# Side-chain requirements of a minibinder against a bacterial sulfur relay protein

The target was a bacterial sulfur relay protein of the TusE/DsrC/DsvC family: MPTISVSNTRINVDDEGYLIDFQSWNETVARALAEREGLGELTKDRMDILQFMRDYYKRFNSFPIVQAVCKNLHQSKDCTYEQFPDPLKAWKVAGLPKPTTEVFALLRHNL

The starting design was a 90-residue minibinder: QNPYIPHFLINVHALAAREDGGVVVELPLLDEDGDLHAFPVTLSAKTKKRLRRILRNGEDVEELAEILEKHVDDKDGRKRFAEIMRRLAQ

Predicted structure:
């Protein structure tokens, strides 16, 4: 089972860096994943985005588009890009599973 | 471009891929104002297979919406679902 050590925190990720145990996610795991992805501080605004994405996935077993995230958080319409210049990294840091090829294509066209 | 139709498609893909047949699940839908709605639906394995076929064969939104509307669990929900989809199609 692949594991990695980031800032002295062991996390179980797959070969592509997606968190294996969805329910193991917490703020400490999130910060370790962010460090792995080369991101800076997980501010409140960043954590709000990550938590919304996780709540959405728990409820719908699916991925939100930028418009749903930003409107619900009362942030600017481009909040995902403003907080995560590569929004695909936000998916990994939120500990979400890898989307299917078809869903990934739709997400990329609507980021 | 209407970003809410791709959002519908993303969520139909996720719904059709679920292996837990016969379980009540929620289908999210963004209305024309960008407000999020959730619709409890119950789908058999047969219905999920039909949805996957449509998704592979052109993602016909009207056909997907017609099928999903019939599986929204309550009558008022079905009306609200149909109205949202109709307005998105305009």
């Amino acid at each position: 089972m692949p594991t990695i050590s980031v800032s002295n925190t062991r996390i179980n990720v797959d070969d592509e860096g997606y968190l294996i145990d969805f329910q193991s996610w917490n703020e400490t795991v999130a910060r370790a994943l962010a460090e792995r992805e080369g991101l800076g501080e997980l501010t409140k605004d960043r954590m709000d985005i990550l938590q919304f994405m996780r709540d959405y996935y728990k409820r719908f077993n699916s991925f939100p588009i930028v418009q749903a995230v930003c409107k619900n958080l009362h942030q600017s319409k481009d909040c995902t890009y403003e907080q995560f210049p590569d929004p695909l990294k936000a998916w990994k840091v939120a500990g979400l599973p890898k989307p299917t090829t078809e869903v990934f294509a739709l997400l990329r066209h609507n980021l | 471009q209407n970003p809410y139709i791709p959002h519908f498609l993303i969520n139909v893909h996720a719904l059709a891929a679920r292996e837990d047949g016969g379980v009540v699940v929620e289908l999210p839908l963004l209305d024309e104002d960008g407000d999020l709605h959730a619709f409890p639906v119950t789908l058999s394995a047969k219905t999920k297979k039909r949805l996957r076929r449509i998704l592979r064969n052109g993602e016909d939104v009207e056909e997907l919406a017609e099928i999903l509307e019939k599986h929204v669990d309550d009558k008022d929900g079905r009306k609200r679902f149909a109205e949202i989809m109709r307005r998105l199609a305009q």

The site centred on a target loop running from Asn61 to Ile65. Around it, target helices presented Tyr56, Arg59 and Phe60; Gln67, Ala68, Lys71 and Asn72; and a C-terminal patch including Val103, Leu106 and Asn110. The binder met this surface mainly with its first helix and two strands.

Effects on binding were predictions drawn from computed structures, and nothing was measured. Each round made one edit to the binder's parent sequence, the best design up to that point, and was judged against it. Only edits that improved the modelled interface were carried forward.

## The first strand and first helix

Round 1 introduced Pro28Val in the first strand, where the proline lay against target Tyr56 and Phe60. The modelled interface deteriorated sharply. The variant could not be placed reliably on the target, so its contacts were unknown; the proline ring may have both fitted the aromatic patch and shaped the strand.

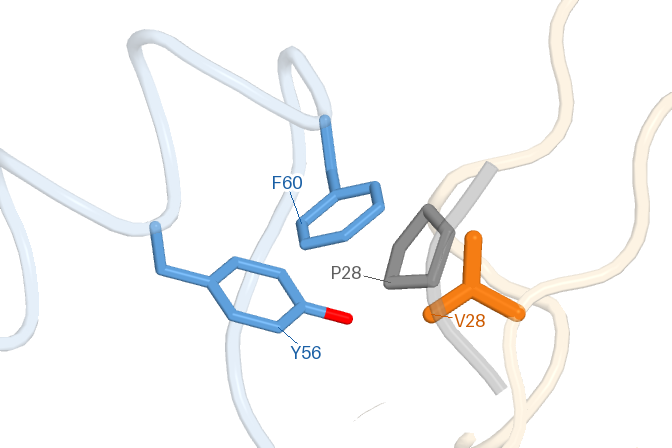
Pro28Val beside target Tyr56 and Phe60, with the old side chain in gray, the new one in orange and target residues in blue. Only one of the repeated predictions is pictured each time, with dashes for its possible hydrogen bonds; some don't hold up in repeat predictions, and the text doesn't count them.

In round 2, Pro6Val replaced a first-helix proline that touched target Asn110. The modelled interface improved, and Val6 entered the parent sequence. Valine kept that contact and reached target Leu106, although binder Pro28 and Leu36 eased away from target Tyr56. Added hydrophobic packing, and perhaps a more regular helix, could account for the gain.

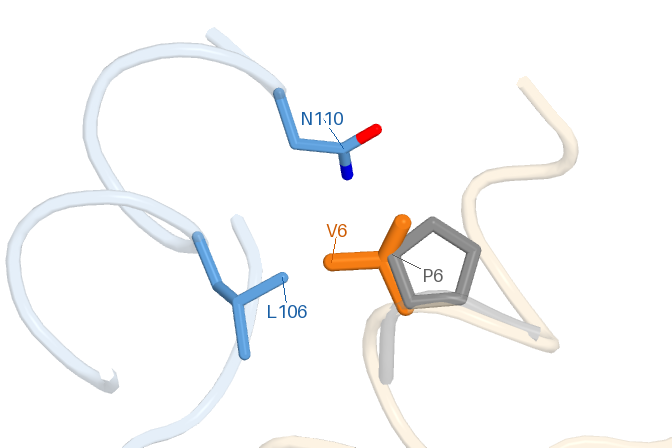
Pro6Val with target Leu106 and Asn110.

The neighbouring histidine, changed by His7Phe in round 3, had hydrogen-bonded to target Tyr56 and rested against target Ile65. A large deterioration of the modelled interface followed. Phenylalanine contacted target Tyr56, Ile65 and Ala68 but could not form the hydrogen bond, suggesting that nonpolar contact was a poor substitute here.

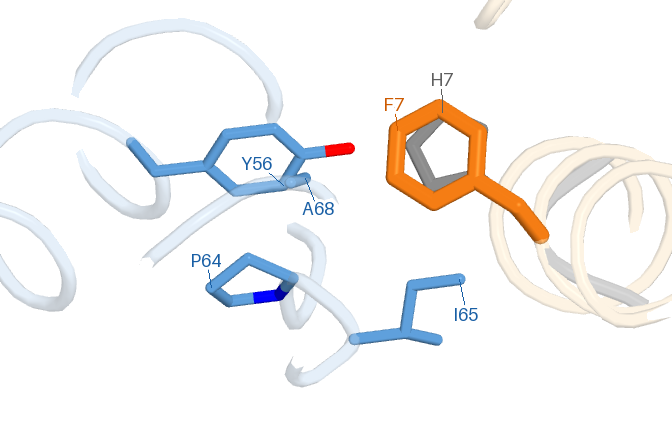
His7Phe among target Tyr56, Pro64, Ile65 and Ala68.

## The rim and the surface beyond it

Round 4 tested Asn57Asp in a binder loop that had no lasting contact with the target. The modelled interface was essentially unchanged. Aspartate also stayed clear, its charge probably too remote to matter.

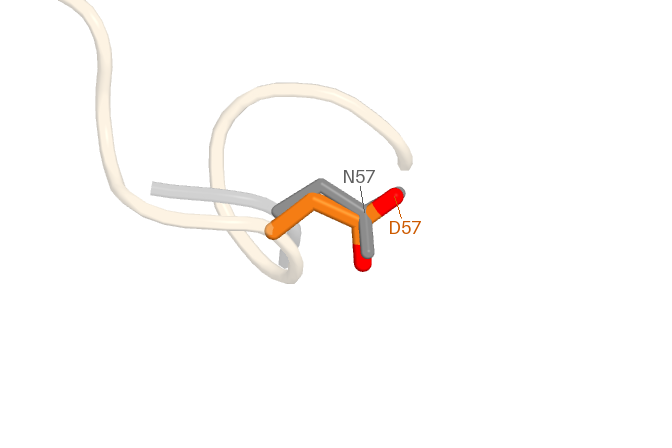
Asn57Asp, with no target residue near enough to be drawn.

Glu63Lys, in round 5, reversed a charge in the binder's third helix, likewise away from the target. This left the modelled interface much as it was. Lysine found no steady partner, consistent with a position outside the site.

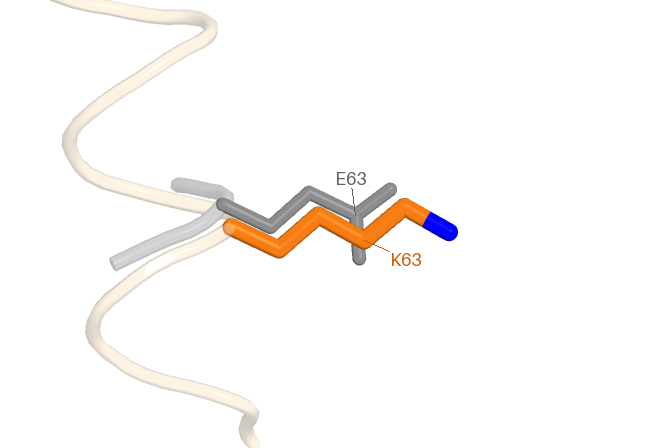
Glu63Lys, with no target residue in close range.

In round 6, Glu26Gln altered a first-strand residue that formed a salt bridge with target Arg59 and leaned on target Phe60. The modelled interface held steady. Glutamine lost the bridge but kept the packing, while binder Leu36 settled onto target Tyr56 and Phe60. Either the bridge contributed little or the added packing offset its loss.

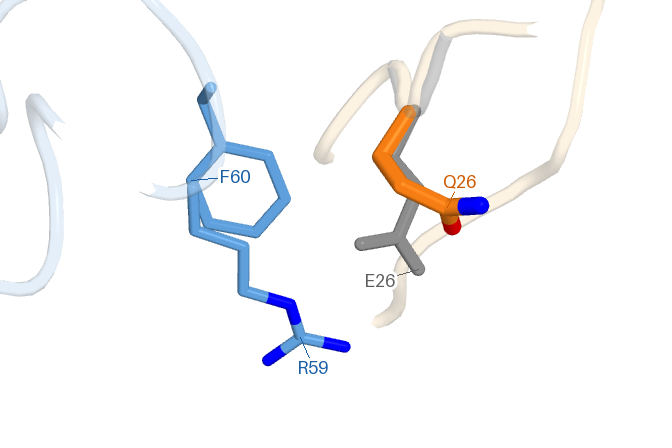
Glu26Gln next to target Arg59 and Phe60.

## The first helix against the target loop

Round 7 made the edit His7Trp, removing the histidine that engaged target Tyr56 and Ile65. The modelled interface deteriorated. Tryptophan spread across target Pro64, Ile65, Trp91, Leu107 and Leu111, but this broader contact apparently did not repay the lost hydrogen bond.

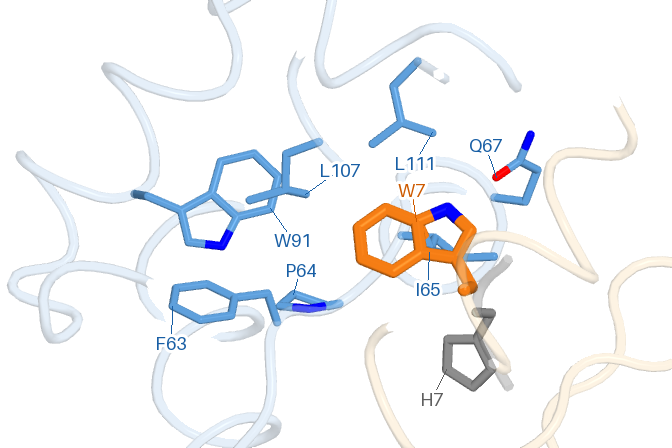
His7Trp with target residues including Pro64, Ile65, Trp91, Leu107 and Leu111.

One helical turn along, Asn11Leu in round 8 replaced a side chain hydrogen-bonded to target Tyr56 and Ser62. The result was a deterioration of the modelled interface. Leucine only grazed target Ser62; though similar in size to asparagine, it offered neither hydroxyl a partner, which probably explained the loss.

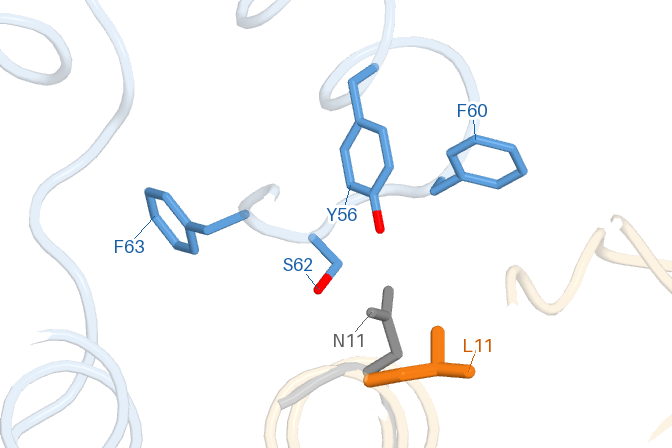
Asn11Leu near target Tyr56, Phe60, Ser62 and Phe63.

## The strands and the start of the first helix

Round 9 placed Leu36Pro in the second strand, where the leucine then made only glancing contact with target Tyr56 and Phe60. With this edit the modelled interface deteriorated. Proline merely brushed target Asn72, and, lacking a backbone amide hydrogen, may have disturbed the strand.

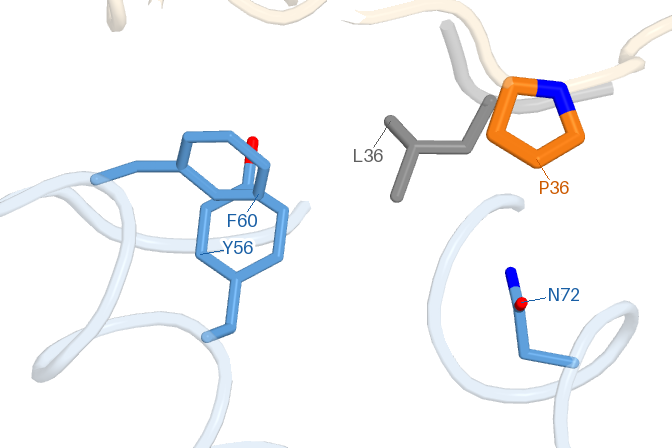
Leu36Pro with target Tyr56, Phe60 and Asn72.

Pro3Gln, in round 10, changed a residue early in the first helix that touched target Gln67. No appreciable change in the modelled interface resulted. Glutamine retained that contact and added target Ile65, suggesting a tolerant position where extra reach earned little.

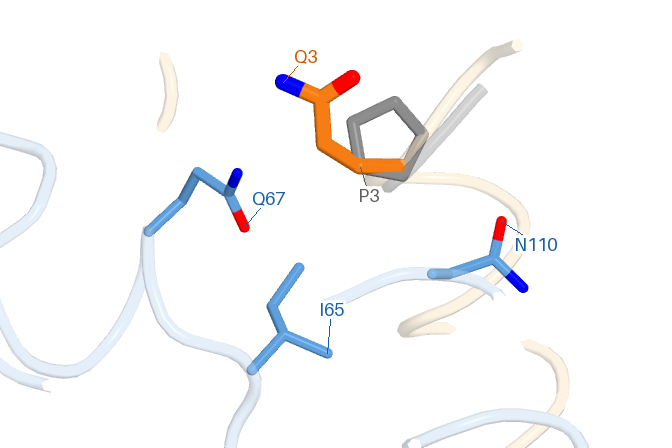
Pro3Gln beside target Ile65, Gln67 and Asn110.

In round 11, Leu30Met exchanged a first-strand leucine lying against target Ile65 and Ala68. The modelled interface improved, and Met30 joined Val6 in the parent sequence. Methionine had the same partners, so the contacts did not explain the gain, although its flexible, unbranched chain may have fitted more easily.

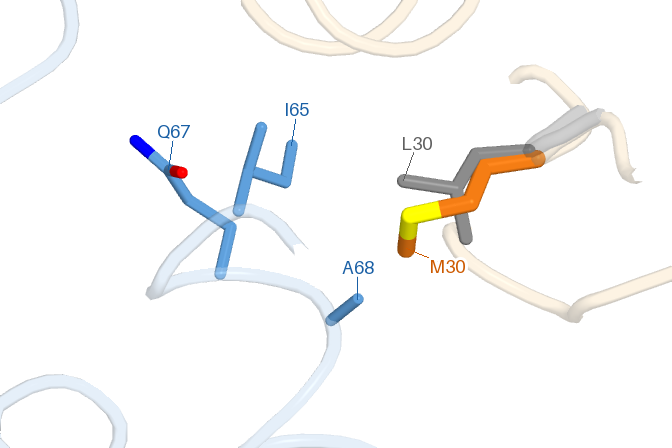
Leu30Met with target Ile65, Gln67 and Ala68.

## Hydrogen bonds around the target loop

Round 12 applied Asn11Asp to the asparagine bonded to target Tyr56 and Ser62. The modelled interface deteriorated severely. Aspartate preserved those hydrogen bonds, while binder Met30 lost contact with target Ile65 and the strands gained aromatic contacts. These shifts hardly explained so large a loss; a plausible cause was the cost of partly burying an unpaired negative charge.

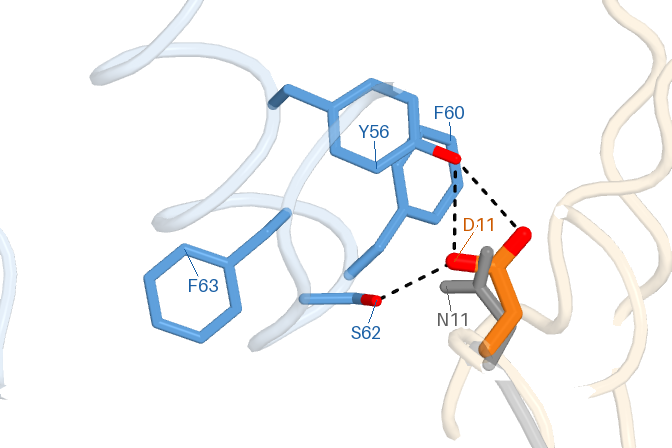
Asn11Asp among target Tyr56, Phe60, Ser62 and Phe63.

His7Gln, in round 13, replaced the histidine that bonded to target Tyr56 and touched target Ile65. It improved the modelled interface and was carried forward with Val6 and Met30. Glutamine hydrogen-bonded to the backbone of target Phe63 and Ile65 and nestled against target Pro64 and Ile65. Its amide, both donor and acceptor, probably suited the loop's exposed backbone. Binder Gln1, Tyr4 and Val6 also gained contacts with target Asn110, Ala68 and Leu111, respectively, whereas binder Ile10, Met30 and Asp35 lost theirs with target Leu107, Ile65 and Lys71.

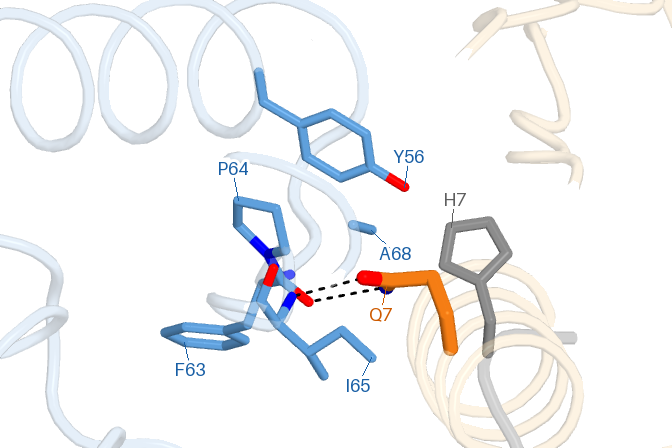
His7Gln with target Tyr56, Phe63, Pro64, Ile65 and Ala68.

## The target loop and its neighbouring helices

Round 14 introduced Tyr4Thr, shortening a first-helix side chain that rested on target Ala68. The modelled interface deteriorated. Threonine made no persistent contact, binder Val6 left target Leu111, and binder Gly34 lost its backbone hydrogen bond to target Asn72. The tyrosine ring may have helped to seat this end of the binder.

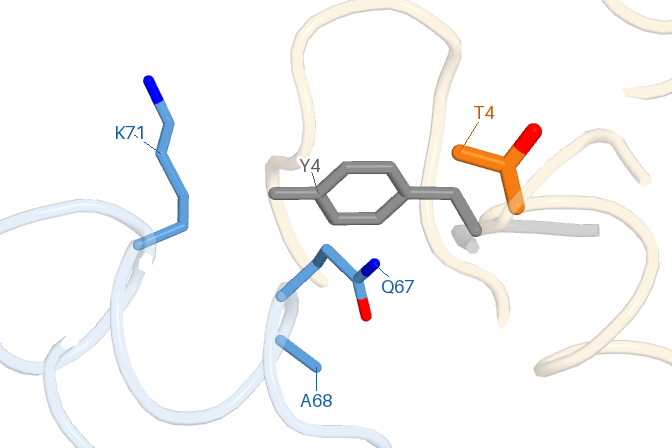
Tyr4Thr near target Gln67, Ala68 and Lys71.

In round 15, Gln7Phe removed the amide bonded to the backbone of target Phe63 and Ile65. The modelled interface deteriorated markedly. Phenylalanine lay against target Tyr56 and Ile65 without hydrogen bonds, and the contacts gained by binder Gln1, Tyr4 and Val6 disappeared, again pointing to a need for polar pairing here.

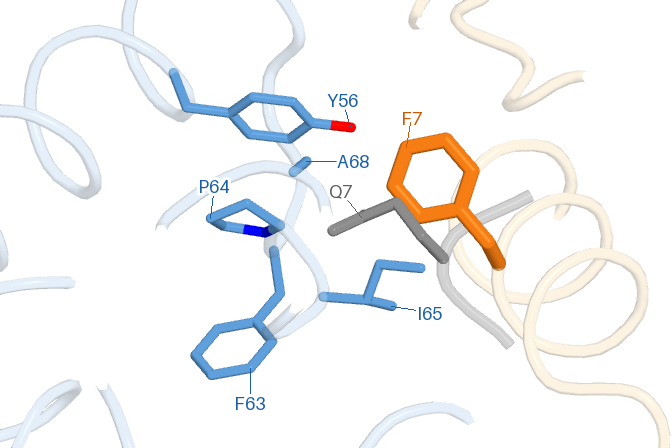
Gln7Phe beside target Tyr56, Phe63, Pro64, Ile65 and Ala68.

Gly34Asn, in round 16, added a side chain where the second strand's backbone hydrogen-bonded to target Asn72. Deterioration of the modelled interface was pronounced. Asparagine touched target Lys71 instead, and the binder's N-terminal contacts loosened as in the preceding round. Glycine probably allowed a backbone shape or close approach that asparagine could not match.

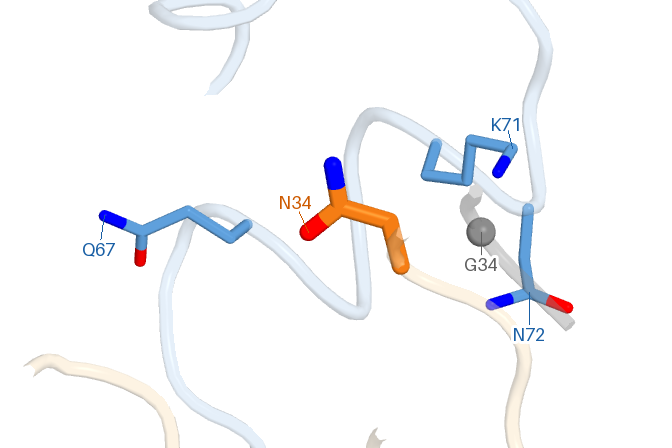
Gly34Asn with target Gln67, Lys71 and Asn72.

Round 17 tested Ile10Glu at a first-helix residue set among target Phe63, Val103 and Leu106. The modelled interface deteriorated greatly. Glutamate contacted target Ser62, Phe63 and Val103 and bonded to the backbone of that phenylalanine, but lost target Leu106. Placing a charge in hydrophobic surroundings likely cost more than the hydrogen bond returned.

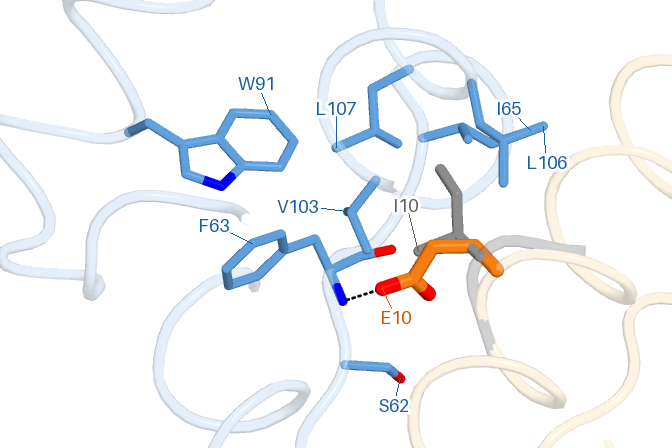
Ile10Glu with target residues including Ser62, Phe63, Val103 and Leu106.

In round 18, Gln7Trp replaced the glutamine paired with the target loop's backbone. A steep deterioration of the modelled interface ensued. Tryptophan still touched target Pro64 and Ile65, but the backbone hydrogen bonds and the N-terminal contacts that had come with glutamine were gone. The rigid indole apparently could not reproduce the amide's geometry.

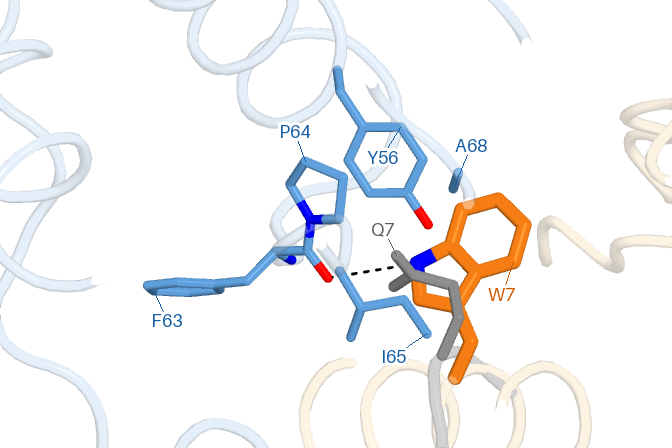
Gln7Trp among target Tyr56, Phe63, Pro64, Ile65 and Ala68.

## The interface as a whole

The best design was Pro6Val + His7Gln + Leu30Met, whose modelled interface was confidently predicted and greatly improved over the start: QNPYIVQFLINVHALAAREDGGVVVELPLMDEDGDLHAFPVTLSAKTKKRLRRILRNGEDVEELAEILEKHVDDKDGRKRFAEIMRRLAQ

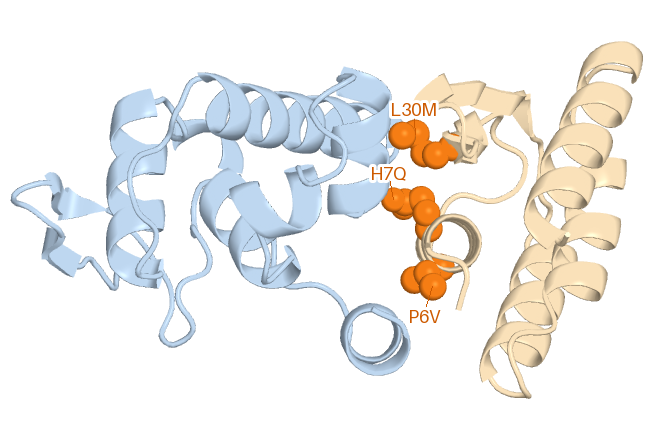
The final complex, with the target in pale blue, the binder in pale orange and the side chains that differ from the start as orange spheres.

The predictions favored a binder helix that offered neutral amides to the target's polar groups: Gln7 for the backbone of target Phe63 and Ile65, and Asn11 for target Tyr56 and Ser62. Around these they favored hydrophobic packing, with binder Val6 on target Leu106 and Leu111, binder Ile10 among target Phe63, Val103 and Leu106, and binder Tyr4 and Met30 on target Ala68. In the strands, they favored keeping Pro28 and Leu36 over target Tyr56 and Phe60, and Gly34 beside target Asn72.

Binder positions 3, 26, 57 and 63 each tolerated the one edit tried. The changes to avoid, by these predictions, were phenylalanine or tryptophan at binder position 7, a negative charge at 10 or 11, leucine at 11, a short side chain at 4, valine at 28, loss of glycine at 34 and proline at 36.